# A helical minibinder against a phage coil-containing protein

A lysine stands out from the middle of this binding site, within reach of leucine, aspartate and glutamine side chains on the binder. It belongs to the target, a coil-containing protein from an unclassified member of the Caudoviricetes. The sequence used here may represent one domain, and the binder is a 76-residue miniprotein.

Target sequence: MELFAKAVKSGLTFATERGRITPQDLWNLPLTGNNGFNLKTVSRELLKAVKVTQEEDLVTETNSVDASNQLRLEVIKFIIADKKEEKEINEKTLENKQKREQLLKLKAKKQGEAMEELSVEEIDAQLAALNS

Starting binder: SSRAKRFFLQVLLAQLDALQDFQRAQREGDGEARARAAQKVERLENLGDEFLDGIDQGRDSEELYREYRAKYAAIQ

Computed backbone of the complex, before any changes:
Amino acid sequence: MELFAKAVKSGLTFATERGRITPQDLWNLPLTGNNGFNLKTVSRELLKAVKVTQEEDLVTETNSVDASNQLRLEVIKFIIADKKEEKEINEKTLENKQKREQLLKLKAKKQGEAMEELSVEEIDAQLAALNS
Amino acid sequence: SSRAKRFFLQVLLAQLDALQDFQRAQREGDGEARARAAQKVERLENLGDEFLDGIDQGRDSEELYREYRAKYAAIQ
């Protein structure tokens, strides 16, 4: 079952300073800032929740709490990885655009240099060919 | 800067990976692995906070990236 289908079916939510939010809401959060309403803060709250679960002996139902937090970690990791990939793609696109512009400028320069490097004899021959 | 944001996202991913290791060590009853994972989570959190503080203080983002990339590698 796909990750987000599991999250939606289980009614998964994430703790924030503004209450609990859905996986879809997470996607729209900024990474930092926004008066603490951001992905960094959500990650920190999840870290606290995971670490707090812990010095007591495991009971039979511990697996359900642990499974929910495992799913939360997978969801937030996926969103953060997606945001990182988006920035990598945008940076690559910009680099390729800049490279294209540089290569076009170089091509124009080389074309002009080729014309300047023609010998007088070569120029005369081309002129003569135009009069035939 | 896009590179600085990508680096912080990588630090956060590494922190979340370490947190998953912490959970696994807990389930398996491996106290030493749990302590190592908890330490790594803390070190990555501190590194990320310091990086963002540098940005907020107006330090050059490419200089910060180079400095903290080395510190990040040392944690890995």

That lysine is target K77. Beside it lies a nonpolar strip that includes target L47, V50, L73 and I80, with K84, K87, E88 and E91 toward one end and D66 and Q70 toward the other. Binder helix 1 runs along this surface, while helix 2 meets target T32, K40, R44 and L47.

All structures and binding outcomes here are computed, not measured. Each candidate carries substitutions in the binder and is compared with the reference, the best design up to that point.

## Polar and aromatic contacts along helix 1

The first candidate is Q20R+Q23S+R27F. Binder Q20 lies against target L73 and K77 and hydrogen bonds to E74 and K77. Binder Q23 touches target V50, Q70 and L73 and hydrogen bonds to D66, while binder R27 only grazes D66 and Q70. Predicted affinity is far lower than for the starting design. The candidate cannot be placed reliably on the target, so its contacts are unknown. Disturbing neighboring polar groups all at once may be the cause, but their shares cannot be separated.

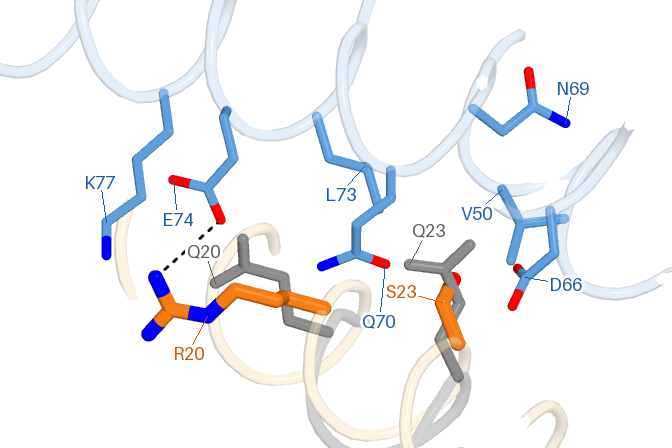
Binder Q23S and Q20R near target V50, D66, L73, E74 and K77, with old side chains in gray, new ones in orange and target residues in blue. These views use one predicted model apiece and draw its polar contacts as dashes; the description keeps to bonds found in a majority of the models.

In F8D+D17L+Q26N, the substitutions are spread along the helix. Binder F8 rests on target L31 and K40, D17 forms a salt bridge with target K77, and Q26 meets target Q54. The combination gives much lower predicted affinity, and no dependable binding mode emerges. Aspartate offers little of phenylalanine's nonpolar surface, and leucine cannot pair with a lysine's charge, so either change could contribute.

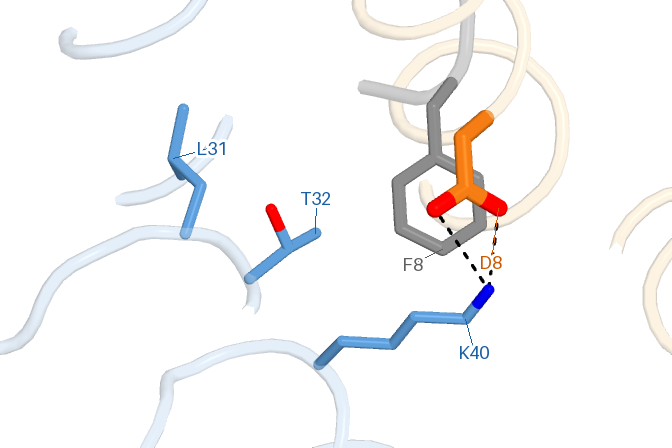
Binder F8D beside target L31, T32 and K40.

## The charged ends of the site

K5V replaces a binder lysine that lies against target K87. With this substitution, predicted affinity is lower. Valine still touches K87, but binder L9 loses its contact with that residue and binder Q23 loses target Q70, while binder F22 gains target Q54. These shifts do not clearly explain the result. Valine's modest helix propensity may play a part, and simply removing a positive charge near K87 appears insufficient to help.

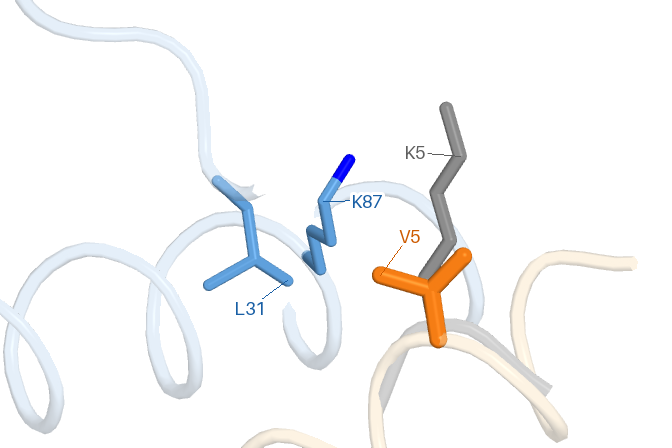
Binder K5V with target L31 and K87.

At the opposite end, Q23Y alters the binder glutamine that contacts target V50, Q70 and L73 and hydrogen bonds to D66. The candidate falls below the reference in predicted affinity. Tyrosine touches the same V50, Q70 and L73 but makes no hydrogen bond to D66, and binder F22 again reaches target Q54. The lost bond may contribute, or the rigid ring may fit this partly polar spot less comfortably than glutamine does.

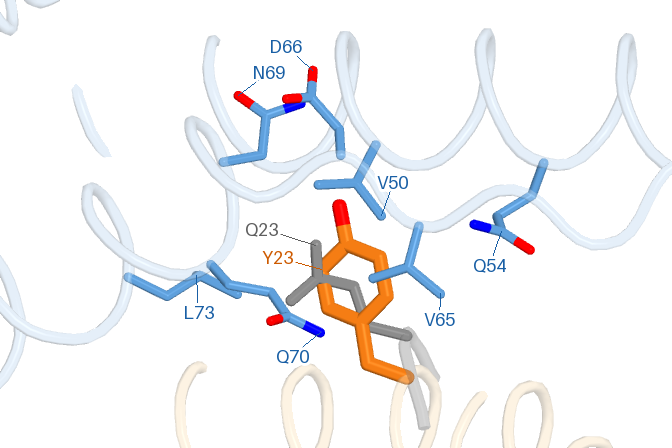
Binder Q23Y among target V50, Q54, D66, Q70 and L73.

R6E reverses the charge of a binder residue that lies along target K87, E88 and E91 and forms a salt bridge with E91. Affinity is predicted to be far lower. The glutamate finds a new salt bridge with target K84, but it loses E91 and sits close to the like charge of E88. Farther away, binder Q23 lets go of target D66 and Q70, and binder V41 of target L47. Position 6 probably suits a positive charge because of the target glutamates beside it.

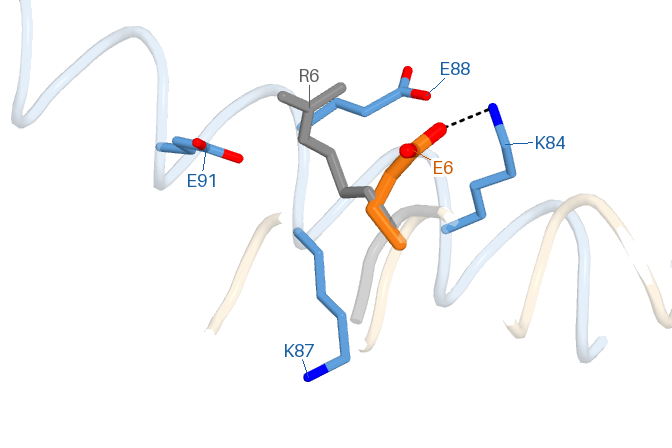
Binder R6E near target K84, K87, E88 and E91.

The next candidate carries Q20R alone, replacing the binder glutamine that touches target L73 and hydrogen bonds to E74 and K77. Its predicted affinity is much lower. The binder adopts a different pose, with the arginine near the positive charge of K77. Glutamine can both donate and accept hydrogen bonds, which suits an acid and a base side by side, whereas arginine only donates and probably repels the lysine. This substitution could be enough to account for the first candidate's result, though Q23S and R27F remain untested individually.

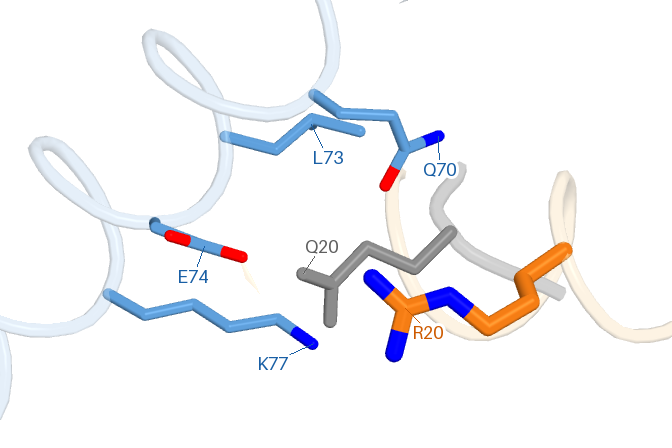
Binder Q20R facing target Q70, L73, E74 and K77.

R3F+R6F+L13V changes binder R3, which just brushes target E91, and R6, which forms a salt bridge with it. It also shortens binder L13, which contacts target K77, I80 and A81. A far lower predicted affinity follows, and the pose shifts. Binder F3 lies against target E88 and E91, F6 moves to target L31, K83, K84 and K87, and V13 keeps K77 and I80 but not A81. Neighboring binder residues also exchange partners. Loss of the arginine at position 6 is a plausible cause, consistent with R6E, although the other substitutions may share responsibility.

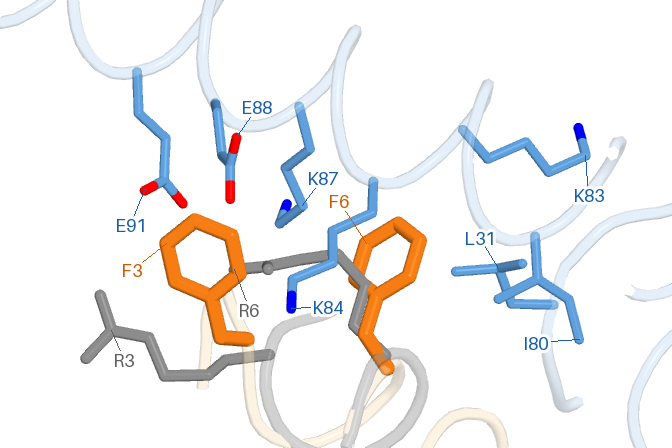
Binder R6F and R3F near target L31, K84, K87, E88 and E91, with the old binder superimposed on the new pose.

## The nonpolar middle

L9A+L12G+L16F changes successive turns of helix 1. Binder L9 touches target L31, I80, K83, K84 and K87, binder L12 meets I80, and binder L16 meets I76 and K77. Predicted affinity is far lower, and the position of the binder is too uncertain to assign contacts. Glycine both removes nonpolar surface and tends to destabilize a helix, making L12G a reasonable suspect, but it is not isolated here.

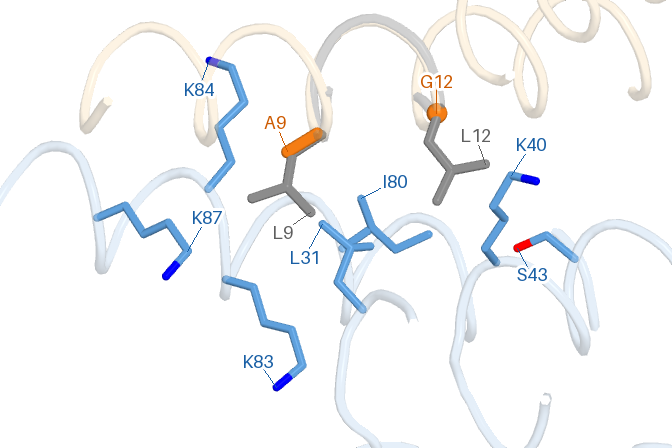
Binder L9A and L12G near target L31, K40, I80, K84 and K87, with the candidate superimposed on the earlier design's pose.

L9A by itself trims the binder leucine that lies among target L31, I80, K83, K84 and K87. Here predicted affinity is higher, and the candidate becomes the reference. Alanine retains only L31 and K84. Binder F22 gains target Q54, while binder Q10 loses its hydrogen bond to target K84 and binder L16 loses target I76. The contacts alone do not explain the gain. A small residue that favors helices may sit more easily than leucine among the target's lysines. The preceding loss therefore probably involves L12G, L16F or the combination.

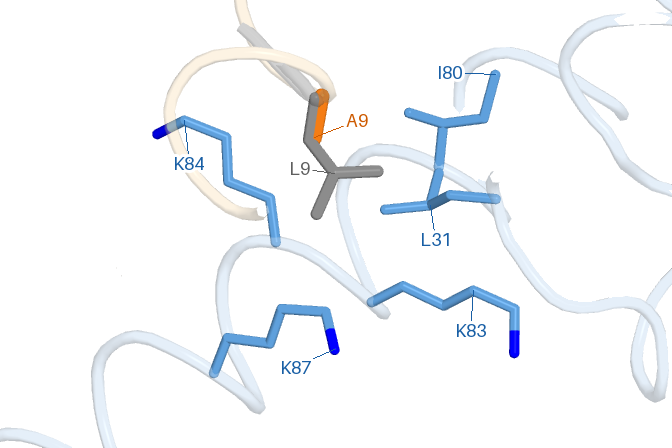
Binder L9A among target L31, I80, K83, K84 and K87.

A9N+L12M+F22R is built on this new reference, in which binder A9 touches target L31 and K84, L12 touches target I80, and F22 touches target Q54. Much lower affinity is predicted, with no trustworthy model of the complex. Asparagine puts a polar group of low helix propensity beside L31, and arginine adds charge where an aromatic ring stood. Either might interfere, and an effect of the methionine cannot be excluded.

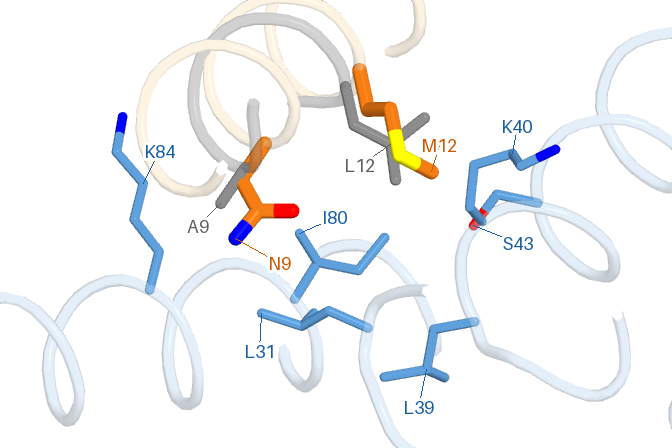
Binder L12M and A9N near target L31, L39, K40, I80 and K84.

R3K+L16F+D49H involves both helices. Binder R3 has only a marginal contact with target E91, L16 touches target K77, and D49 forms salt bridges with target K40 and R44. Predicted affinity is essentially unchanged, and the reference stays. Binder F16 reaches widely, to target S43, L46, L47, L73, I76, K77 and I80, and binder K3 makes a backbone hydrogen bond with E91. However, H49 has no lasting partner, binder L19 and Q20 both lose target L73, and Q20 no longer lies against K77. Gains and losses may cancel. The site can evidently hold phenylalanine at position 16 in this setting, though its individual effect is unknown.

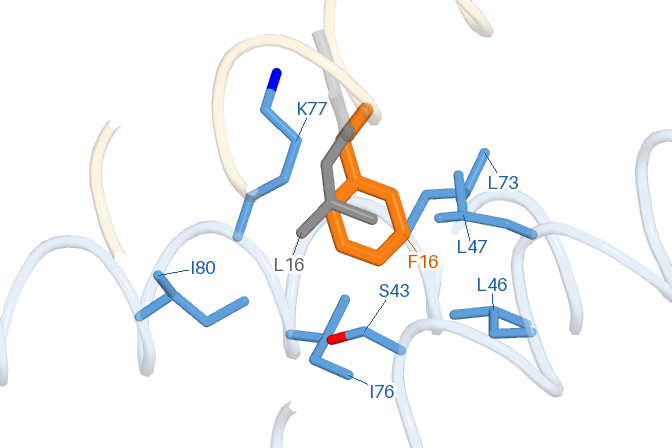
Binder L16F among target S43, L46, L47, L73, I76, K77 and I80.

## The rim and the groove beside it

Q26E introduces a charge at the binder position that rests against target Q54. Predicted affinity stays about level, and the substitution is not kept. Glutamate makes the same contact with Q54. The two side chains are nearly identical in shape, and this edge position seems indifferent to the added charge.

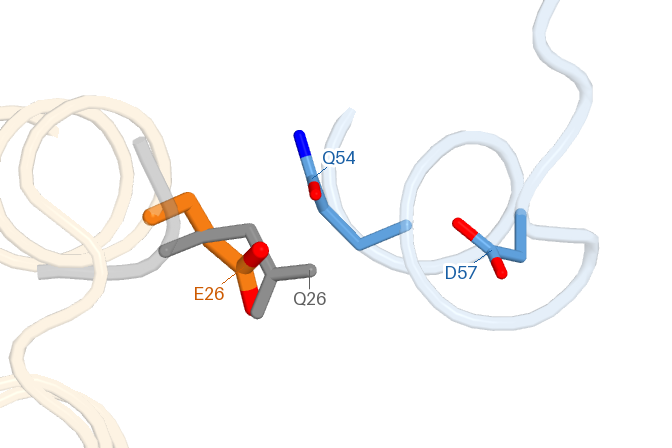
Binder Q26E beside target Q54 and D57.

L12F enlarges the binder residue that touches target I80. The result is lower predicted affinity. The ring reaches target L31, L39, K40 and S43 as well as I80, and binder F22 gains target V50. Meanwhile, binder A9 loses target L31 and binder Q10 loses target K84. The bulkier side chain may prop this part of the helix away from the target, so its broader reach brings no net benefit.

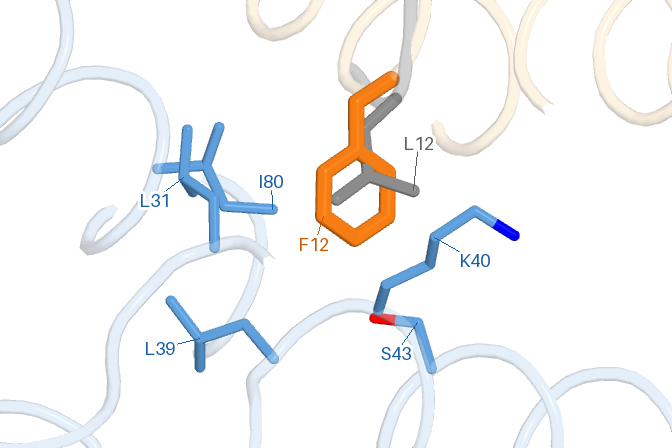
Binder L12F among target L31, L39, K40, S43 and I80.

R27K exchanges one basic residue for another where, in the current reference, the binder arginine forms a salt bridge with target D66. There is little difference in predicted affinity, and the reference is retained. Lysine makes no persistent contact, and binder Q23 also loses its hydrogen bond to D66. Bonds to this aspartate thus appear to add little, perhaps because water competes for them. That also makes the lost hydrogen bond a doubtful sole explanation for Q23Y.

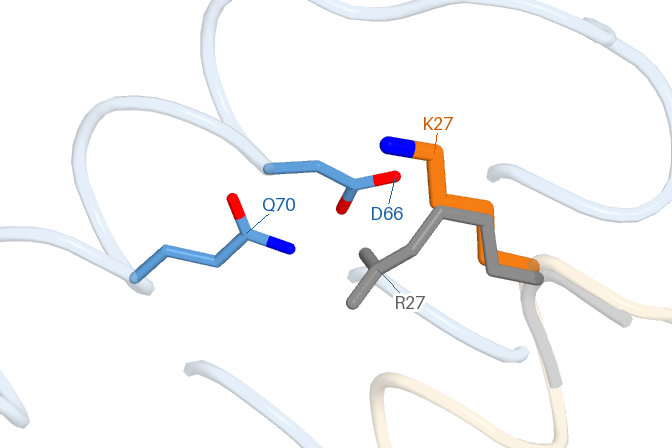
Binder R27K near target D66 and Q70.

S2Y+K5E+Q15M starts from binder S2, which skims target K87 and E91, and K5, which lies against the like charge of K87. Binder Q15 is only just in contact with target L47. Predicted affinity is higher, and all three substitutions pass into the new reference. Binder Y2 lies against target N90 and E91, E5 forms a salt bridge with K87, and M15 settles against L47. Binder R3 also gains contact with E91 and a salt bridge with target E95. Turning repulsion into attraction at position 5, which valine cannot do, is a plausible benefit, as is the added surface at positions 2 and 15. None can be credited separately.

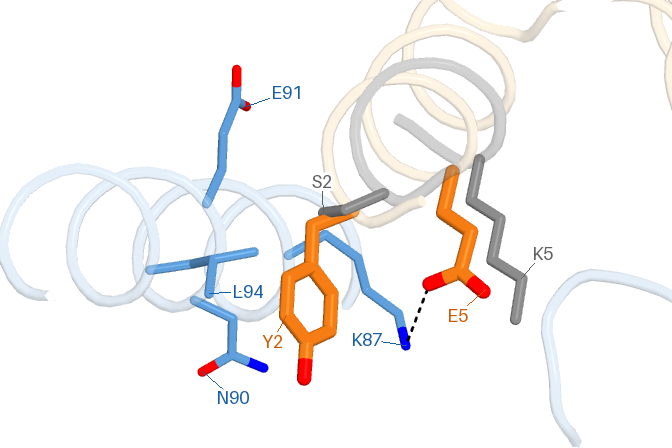
Binder S2Y and K5E near target K87, N90, E91 and L94.

Q10F+L13V+L16F changes binder Q10, which touches target K84, L13, which touches target K77, I80 and A81, and L16, which touches K77. The candidate has far lower predicted affinity and yields no credible pose. Because F16 is accommodated in an earlier candidate, suspicion falls more on Q10F, L13V or the combination. Both candidates containing L13V fare poorly, possibly because valine is shorter and less suited to a helix, but each carries other changes.

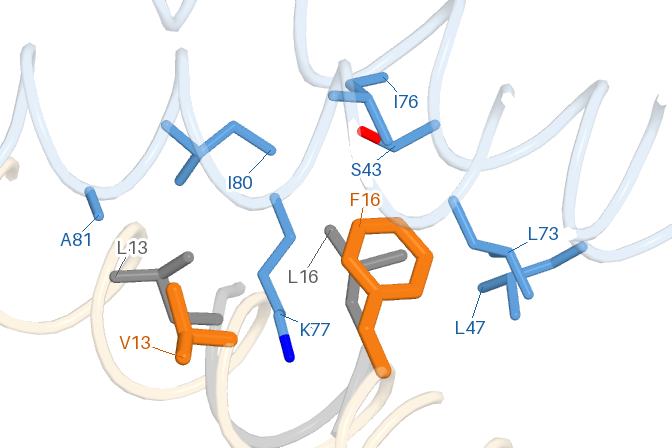
Binder L16F and L13V near target L47, L73, I76, K77, I80 and A81.

## The whole interface

The best design overall carries S2Y+K5E+L9A+Q15M. Its predicted affinity is far higher than that of the starting binder, and its interface is modelled with confidence.

Final binder: SYRAERFFAQVLLAMLDALQDFQRAQREGDGEARARAAQKVERLENLGDEFLDGIDQGRDSEELYREYRAKYAAIQ

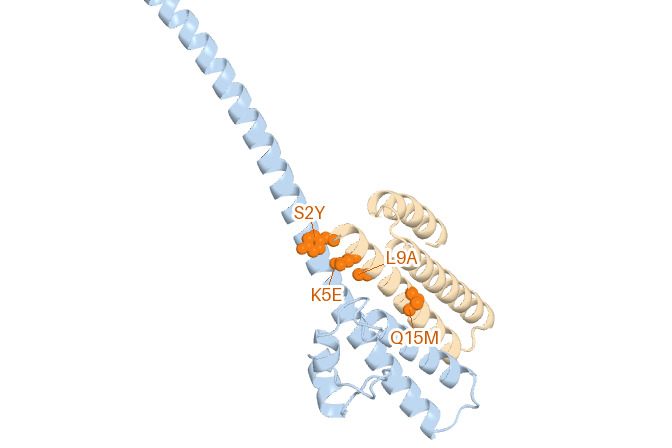
The final complex, with the target in pale blue, the binder in pale orange and side chains that differ from the start shown as orange spheres.

The predictions favor a binder helix with a nonpolar middle and carefully matched charges. Binder L12, L13, M15, L16 and L19 cover the strip running from target I80 past K77 to L47 and V50. Alanine is preferred to leucine at binder position 9, and leucine to phenylalanine at position 12. Around target K77, the favored design keeps binder D17 and the neutral, hydrogen-bonding Q20, and glutamine also does better than tyrosine at position 23.

Near the binder's N terminus, the predictions favor R6 facing target E88 and E91. Binder E5 opposite target K87, Y2 and M15 are supported as a group. Binder F8 and the salt bridges from E45 and D49 to the target's K40 and R44 patch remain in place, with their separate value untested, while positions 26 and 27 tolerate conservative changes. The clearest things to avoid are arginine at position 20 and glutamate at position 6, followed by valine at 5 and aromatic rings at 12 or 23. On this target, a side chain that touches more residues is not necessarily predicted to bind better.